# Designing a nanobody against a GIY-YIG domain-containing protein

Target, a GIY-YIG domain-containing protein from Bacillota: MNRRQELNQMYKEIKIEAGVYQIRNTKNGKIFVAGTNNLKTMNGKRFELQMGTSYNKPLQQDWKEFGEDAFVFEILEKIEPKEDPFFDLKGAVSKREAYWIERLEPFGEKGYNGDGK

Starting nanobody binder, numbered sequentially along its chain: EVQLLESGGGEVQPGGSLRLSCAASGFLFSNYITSWYRQAPGKQREWVSTIFPSGRTGYAESVKGRFTISRDNAKNTLYLQMSSLRAEDTAVYYCAAYSSSSEGSGGFSYWGQGTLVTVKP

Structure prediction before any mutation:
């Protein structure tokens, strides 16, 4: 395998993964569920919480109260984009996000979804 | 333009019943996760109930067995049937529609202005 073929193979192995993830407070069991076109978004969400700048105020409050070590970031589902140029990745992510939200019901006492402006 | 308009609030005695309505324009309720929230004076807004596109429902423990969420797709209207009302149910009730976010916002996208329910002592 020549150098060009080796670089192409490495590039194909680097991929953006869409999916659904949760942030779970291990002290009270509350969860936040979200879908994303890029699961690296979890790193950005963690950074926002660390800096105190999350728009999800209930989650930010508990992050401060319980501390960062109380929280776990977990992938619930990975969604592989299809190479079809008509594949609706955003729609696929939205359908799986809705599935996990219905299954886990992260509202009220169970979670942080809904009332985060 | 998306609008949510609640109605049906009023004064009732303990043990009474009310039905709240939320009329939507600009989108179809049947395609969204839709919910009722309430806010009592001096308290934070709290989740009451959700109905999913599948028709499945969820309830806060404080209202389970007393409140029923439903949806009329032909009228594009969300309902909350409240029975066995108690003083602690006094609040402004809001309807909300969850638009699935493309980048993990996790919040409800649309809110109504609220309708007041008062349960007299």
């Amino acid at each position: 395998m020549n150098r060009r073929q080796e670089l192409n193979q490495m590039y194909k192995e680097i991929k953006i993964e869409a999916g659904v993830y949760q942030i779970r407070n291990t002290k009270n069991g509350k969860i936040f569920v979200a879908g994303t076109n890029n699961l690296k978004t979890m790193n950005g969400k963690r950074f926002e919480l660390q800096m105190g700048t999350s728009y999800n105020k209930p989650l930010q409050q508990d992050w401060k109260e319980f501390g960062e070590d109380a929280f776990v970031f977990e992938i619930l589902e990975k969604i592989e984009p299809k190479e079809d140029p008509f594949f609706d990745l955003k729609g696929a992510v939205s359908k799986r996000e809705a599935y996990w939200i219905e299954r886990l019901e992260p509202f009220g006492e169970k979670g942080y979804n809904g009332d985060g402006k | 333009e998306v609008q949510l308009l609640e109605s049906g609030g009023g004064e009732v005695q303990p043990g009474g019943s009310l039905r709240l309505s939320c009329a939507a324009s600009g989108f179809l309720f049947s395609n969204y996760i839709t919910s009722w929230y309430r806010q009592a004076p001096g308290k934070q807004r709290e989740w009451v109930s959700t109905i999913f596109p599948s028709g499945r429902t969820g309830y806060a423990e404080s209202v389970k067995g007393r409140f029923t969420i439903s949806r009329d797709n032909a009228k594009n209207t969300l309902y909350l049937q409240m029975s066995s009302l108690r003083a602690e149910d006094t609040a402004v009730y809001y309807c909300a529609a969850y638009s699935s976010s493309s980048e993990g916002s996790g919040g409800f996208s649309y809110w109504g202005q609220g309708t007041l329910v008062t349960v007299k002592p």

All structures and binding outcomes here are computed predictions, and none has been measured.

1. Q: In the binder's CDR3 loop, the backbones of G104 and G106 hydrogen-bond to target G35 and N113 respectively, while G107 has no steady contact. Good or bad for binding: G104Y+G106F+G107K? A: Bad, in the prediction, so the starting design remains the current lead. The mutant cannot be placed reliably on the target. The loop may need glycine's flexibility or small size, though no single replacement can be blamed.

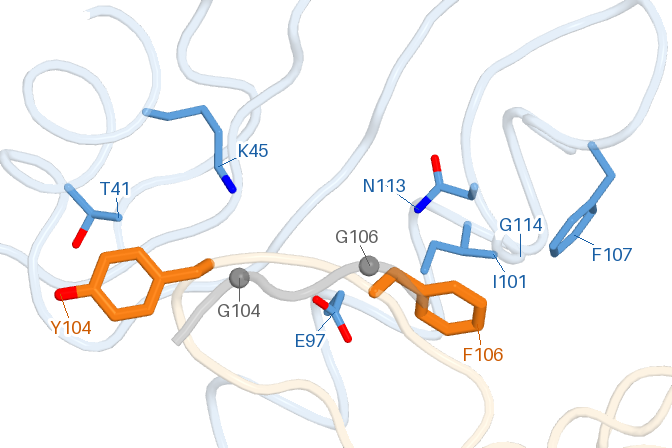
G104Y and G106F near target K45, E97 and N113, with old side chains gray, new ones orange and target residues blue. Throughout, dashed lines are the polar contacts of just the one model drawn; only those that persist from model to model count as bonds in the text.

2. Q: Binder F52, in CDR2, rests against target I101, E102 and F107. Does the F52E mutant outperform the current lead at binding? A: No, it is predicted to underperform badly. No dependable binding arrangement emerges. Glutamate probably fails because it removes a ring from a largely hydrophobic patch and brings negative charge beside target E102.

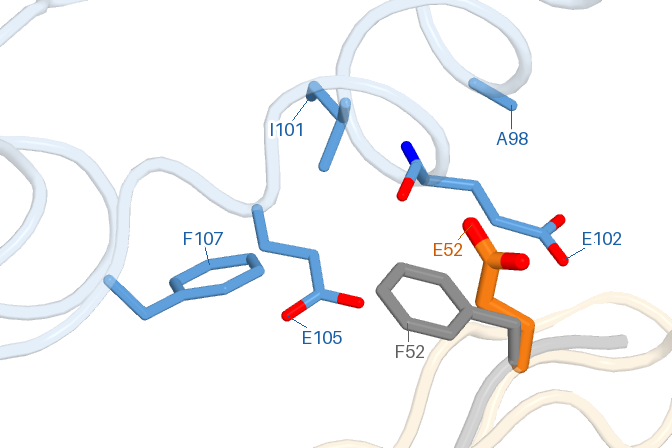
F52E overlaid on the current lead's pose, near target I101, E102 and F107.

3. Q: Binder F52 covers that same patch, and the G106 backbone bonds to target N113. Does F52W+G106D improve complementarity at the interface? A: No, modelled binding worsens greatly. The binder's position becomes uncertain. Tryptophan may be too bulky, or aspartate may disturb CDR3, but their effects cannot be separated.

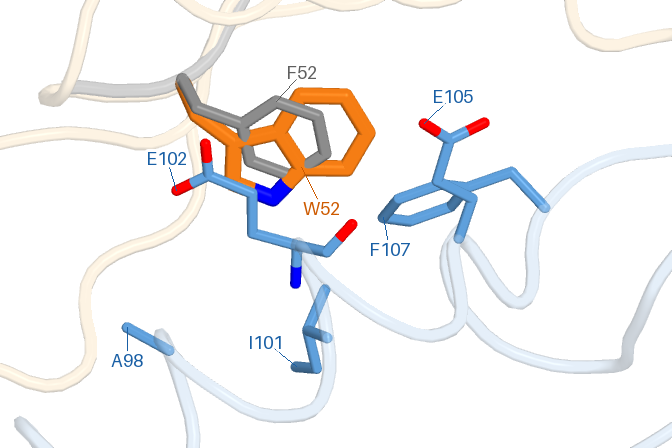
F52W overlaid on the current lead's pose, near target I101, E102 and F107.

4. Q: Binder S100, in CDR3, touches target S94 and hydrogen-bonds to E97 on the same helix. Tell me whether S100H affects binding. A: It doesn't appear to in the prediction, and the current lead stays. Histidine lies against target E97, while binder Y98 trades its bond to E97 for one to target N113. Gains and losses may roughly cancel.

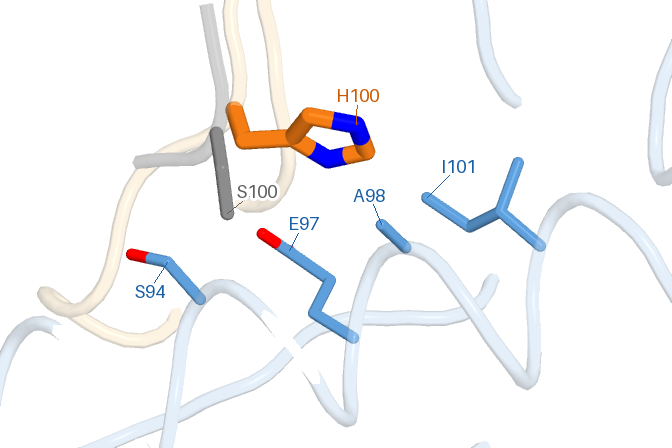
S100H beside target S94, E97, A98 and I101.

5. Q: Binder G58, in CDR2, has no lasting contact with the target. Could you check whether G58A gives the target a stronger partner? A: Yes, a stronger predicted partner, which becomes the current lead. Alanine only grazes target E105, and binder S100 loses its bond to target E97. These contacts hardly explain the gain; alanine may steady the backbone while taking little room.

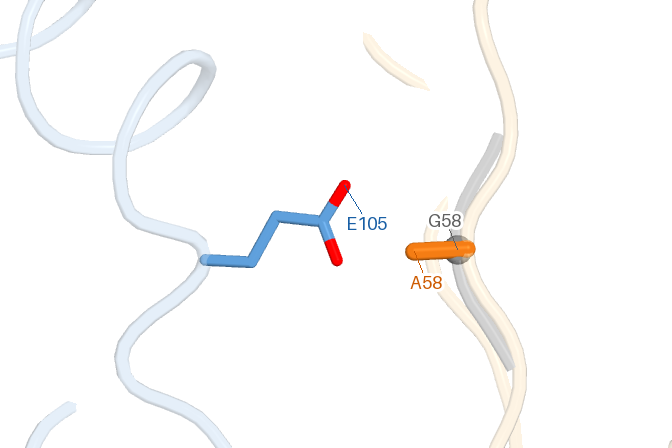
G58A beside target E105.

6. Q: Binder A58 now sits just within reach of target E105. Good or bad for binding: A58N? A: Very bad, by prediction. Asparagine hydrogen-bonds to E105, and binder S100 switches its bond from target S94 to E97. The contacts do not account for so large a drop, although a bigger polar group may be costly to fit here and strip of water.

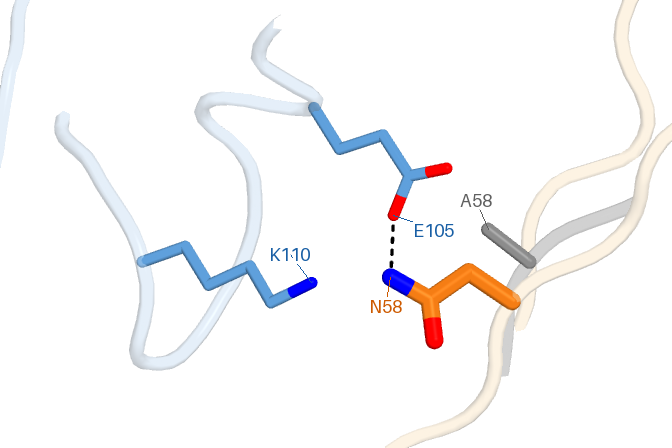
A58N near target E105 and K110.

7. Q: Binder S54, in CDR2, hydrogen-bonds to target E102. Does S54Y outperform the current lead? A: No, its computed binding is far poorer. The mutant finds no convincing placement. Tyrosine also carries a hydroxyl, but its ring probably holds that group too far out to replace serine's short bond.

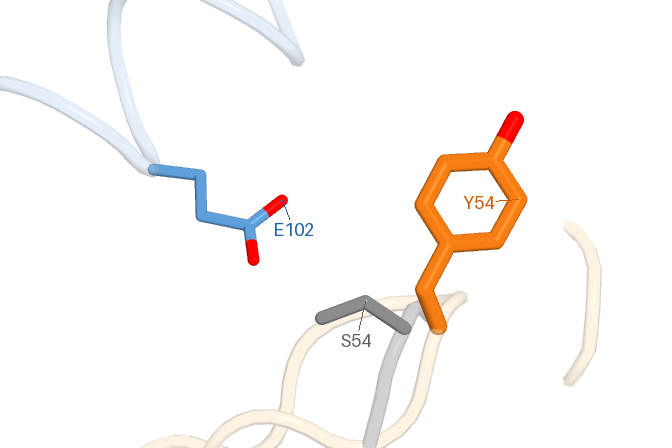
S54Y beside target E102.

8. Q: In the current lead, neither P53 in CDR2 nor S102 in CDR3 holds a steady target contact. Does P53I+S102V improve the fit at the interface? A: Yes, predicted binding improves, and both replacements are carried forward. Binder I53 brushes target A98. Binder V102 nestles against target N37, K90 and V93, and its backbone bonds to target T36 and N37. Valine's compact nonpolar side chain plausibly suits this spot, but replacing proline may also contribute.

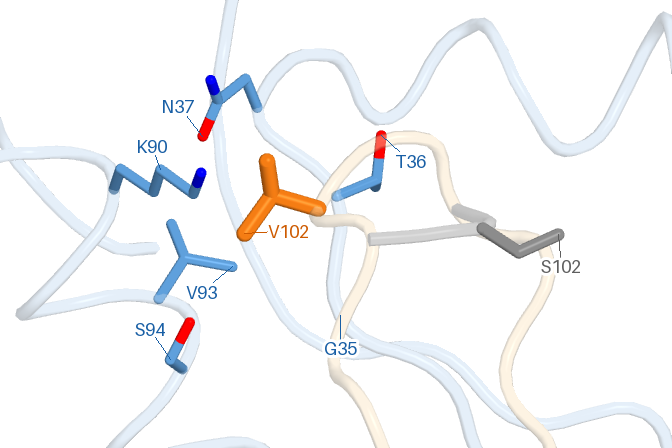
S102V near target T36, N37, K90 and V93, with the old binder overlaid on the new pose.

9. Q: In CDR2, binder T50 lightly contacts target F107, while binder R56 forms salt bridges with target E102 and E105. Tell me whether T50L+R56N affects binding. A: It seems to: predicted binding weakens sharply. Leucine settles against F107 and asparagine hydrogen-bonds to E102, but both salt bridges vanish. Losing positive charge beside two glutamates is a likely cause, though leucine could share the blame.

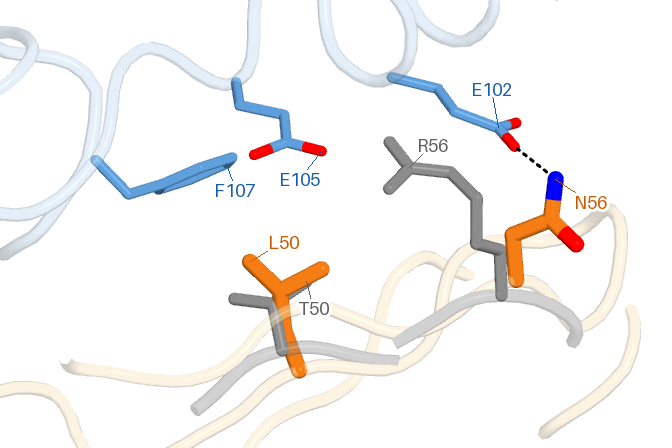
R56N and T50L near target E102, E105 and F107.

10. Q: Besides its salt bridges, binder R56 bonds to the backbone of target E102. Could you check whether R56K makes a stronger partner? A: No, an equivalent one in the model, so it is not adopted here. Lysine keeps that bond and the salt bridge to target E105, although some CDR3 backbone bonds are lost. Either long, positive side chain seems to suit this acidic patch.

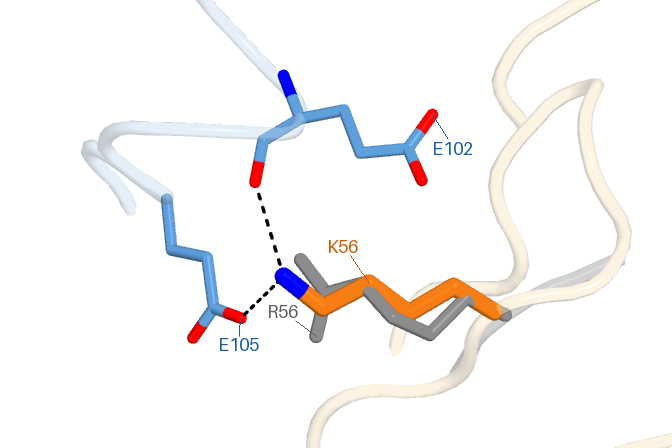
R56K beside target E102 and E105.

11. Q: Binder F29 and N31, in CDR1, make no steady target contacts, while R56 pairs with target E102 and E105. Good or bad for binding: F29V+N31D+R56K? A: Good, as predicted binding improves, and all three enter the current lead. Lysine behaves as before, and V29 and D31 stay off the target. In the binder's framework, Y37 gains a hydrogen bond and R45 a salt bridge, both with target D115. Since R56K alone was neutral, one or both CDR1 replacements probably matter, through an indirect effect that the contacts leave unexplained.

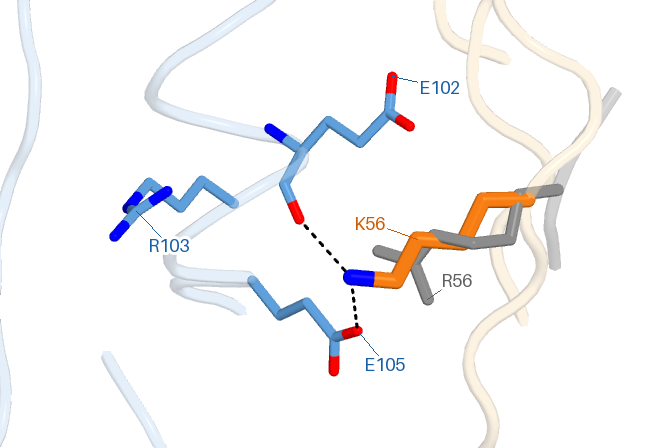
R56K near target E102, R103 and E105.

12. Q: Binder I53 skims target A98 and E102, binder S101 hydrogen-bonds to target E97, and binder V102 sits against target T36, K90, V93 and S94. Does I53L+S101R+V102L outperform the current lead? A: No, it is expected to underperform. The binder shifts, and although its L53 meets target A98, its R101 and L102 lose steady contact. The longer CDR3 side chains may not fit where the short ones did.

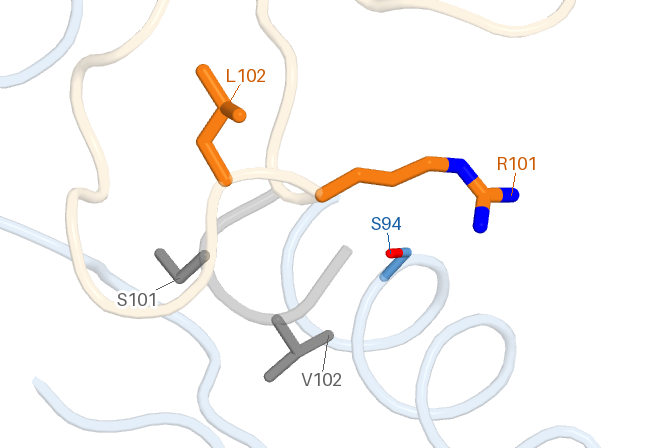
V102L and S101R with target S94, the old binder overlaid on the new pose.

13. Q: Binder T50 now rests on target F107. Binder Y98, in CDR3, lies against target I101 and N113 and hydrogen-bonds to the latter. Does T50V+Y98V improve complementarity? A: No, computed binding is much worse. V50 still meets F107, but V98 scarcely reaches I101, and the binder moves, losing framework contacts with target D115. Losing tyrosine's ring and hydroxyl is the likelier cause, though it is not tested alone.

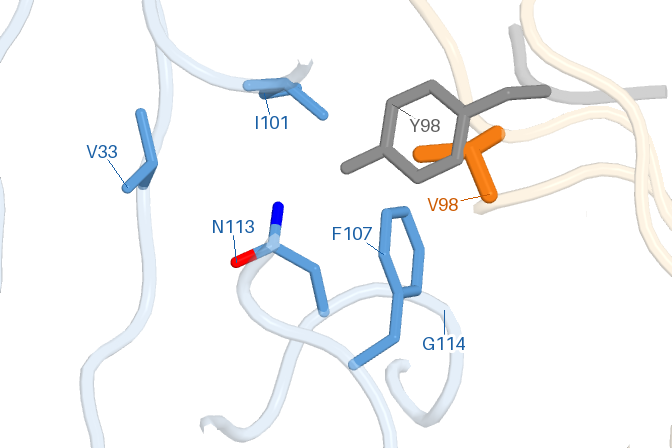
Y98V near target V33, I101, F107 and N113.

14. Q: Binder A58 touches target E105, and binder V102 occupies the site around target T36 and V93. Tell me whether A58G+V102S affects binding. A: It seems to: modelled binding weakens. Glycine makes only faint contact with E105. Serine's backbone bonds to target T36 and N37, but contact with V93 and S94 is gone. Both reversions remove nonpolar surface, which may explain the loss and agrees with the earlier gain from G58A.

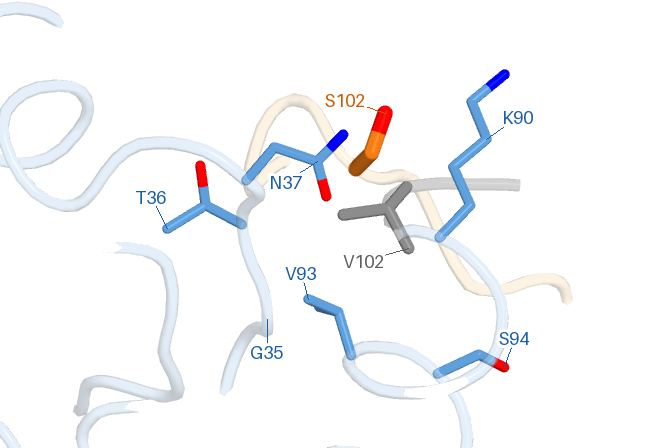
V102S near target T36, N37, K90 and V93.

15. Q: Binder A58 contacts target E105, binder S100 hydrogen-bonds to target S94 and E97, and binder G107 grazes target N113. Could you check whether A58K+S100D+G107Q gives the target a stronger partner? A: No, a far weaker one is predicted. Lysine forms a salt bridge with E105 and glutamine reaches target G116, but aspartate sits close to the negative E97. The binder shifts and loses its backbone bonds to target K117. Charge repulsion is a plausible cause, as is added bulk at binder position 58 or 107.

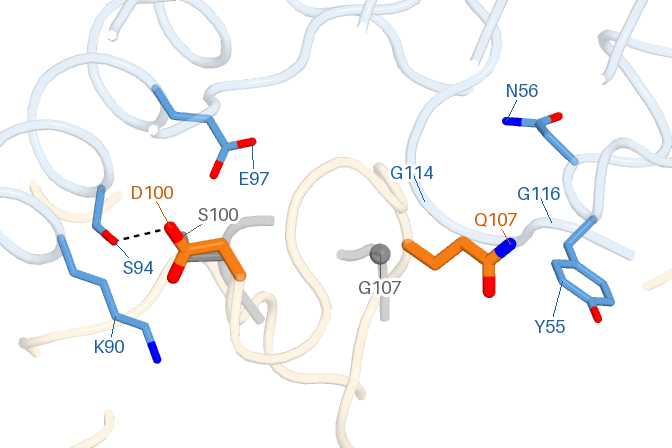
S100D and G107Q with target S94, E97, G114 and G116.

16. Q: Binder S101 bonds to target E97. Binder E103, although near the negative target D88, leans on target K90 and hydrogen-bonds to target G91 and S94. Good or bad for binding: S101D+E103A? A: Bad, according to the prediction. Neither new residue keeps a steady contact, and the binder slips from its backbone pairing with target K117. Aspartate may be repelled by E97, while alanine cannot supply glutamate's hydrogen bonds.

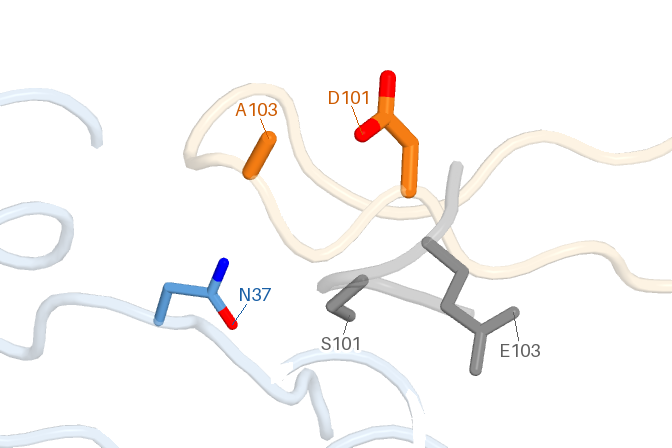
E103A and S101D with target N37, the old binder overlaid on the new pose.

17. Q: Binder K56 engages target E102 and E105, while binder V102 contacts target T36, K90, V93 and S94. Does K56R+V102S outperform the current lead? A: No, it underperforms in predicted binding. Arginine forms a salt bridge with E102, and serine again makes backbone bonds to target T36 and N37 while giving up V93. Because arginine and lysine performed alike earlier, losing valine is the more probable cause.

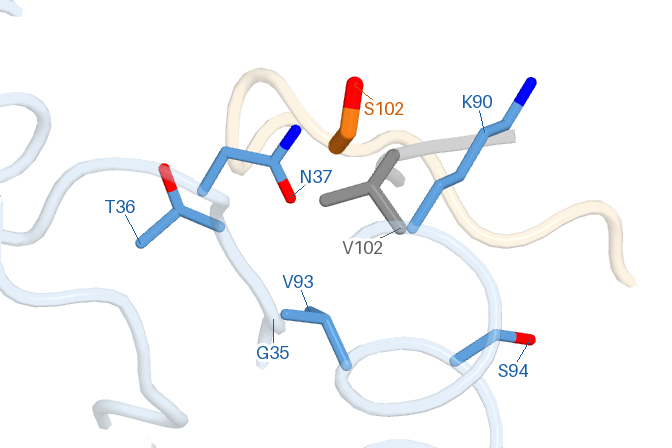
V102S among target T36, N37, K90, V93 and S94.

18. Q: Binder T50 touches target F107, binder S54 bonds to target E102, and binder Y98 spans target I101 and N113. Does T50W+S54K+Y98D improve complementarity? A: No, predicted binding falls steeply. No trustworthy arrangement of the complex is found. Aspartate probably suits the nonpolar I101 poorly, and the two larger CDR2 side chains may crowd the interface.

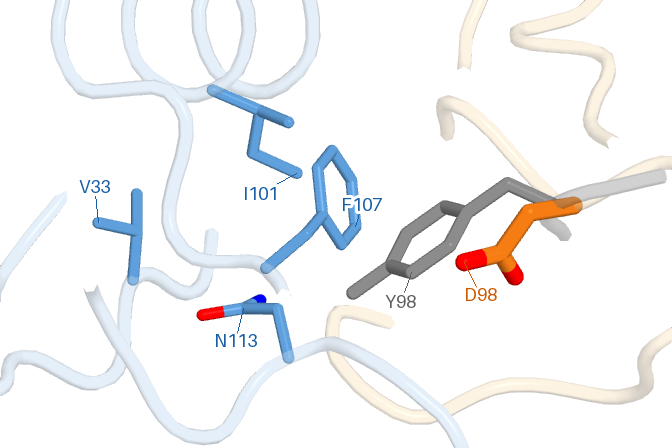
Y98D overlaid on the current lead's pose, near target V33, I101, F107 and N113.

The best design overall is mutant 11, which carries F29V+N31D+P53I+R56K+G58A+S102V and is predicted to bind far better than the starting nanobody.

Its sequence: EVQLLESGGGEVQPGGSLRLSCAASGFLVSDYITSWYRQAPGKQREWVSTIFISGKTAYAESVKGRFTISRDNAKNTLYLQMSSLRAEDTAVYYCAAYSSSVEGSGGFSYWGQGTLVTVKP

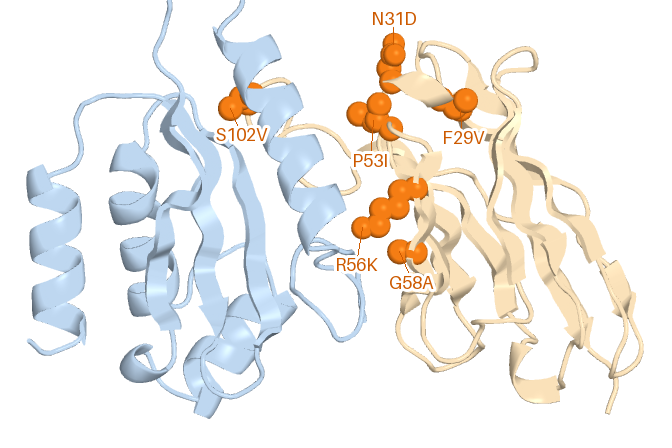
The whole final complex, with the target pale blue, the binder pale orange and side chains that differ from the start as orange spheres.

What does this target want from a binder? The predictions favor aromatic and nonpolar cover over target I101 and F107, supplied by binder I33, W47, F52, Y98 and F108. Beside this patch, target E102 and E105 are best met by a short hydrogen-bonding serine at binder position 54, lysine or arginine at 56, and alanine at 58.

In CDR3, they favor uncharged hydrogen-bonding residues facing target E97: serine at binder positions 100 and 101, with histidine tolerated at 100. Valine at 102 and glutamate at 103 appear to suit the target helix from K90 to S94, though that evidence comes from combined replacements. Binder Y37, R45 and W47 hold the target's tail at D115 and K117, and several poorer mutants lose part of this grip.

The predictions argue against acidic replacements facing target E97 or E102, and against removing the binder's rings at 52 and 98 or its positive charge at 56. They also discourage extra bulk at 54, at 58 and among the CDR3 glycines. A new hydrogen bond or salt bridge does not by itself ensure better predicted binding, as the side chain must also suit the space around it.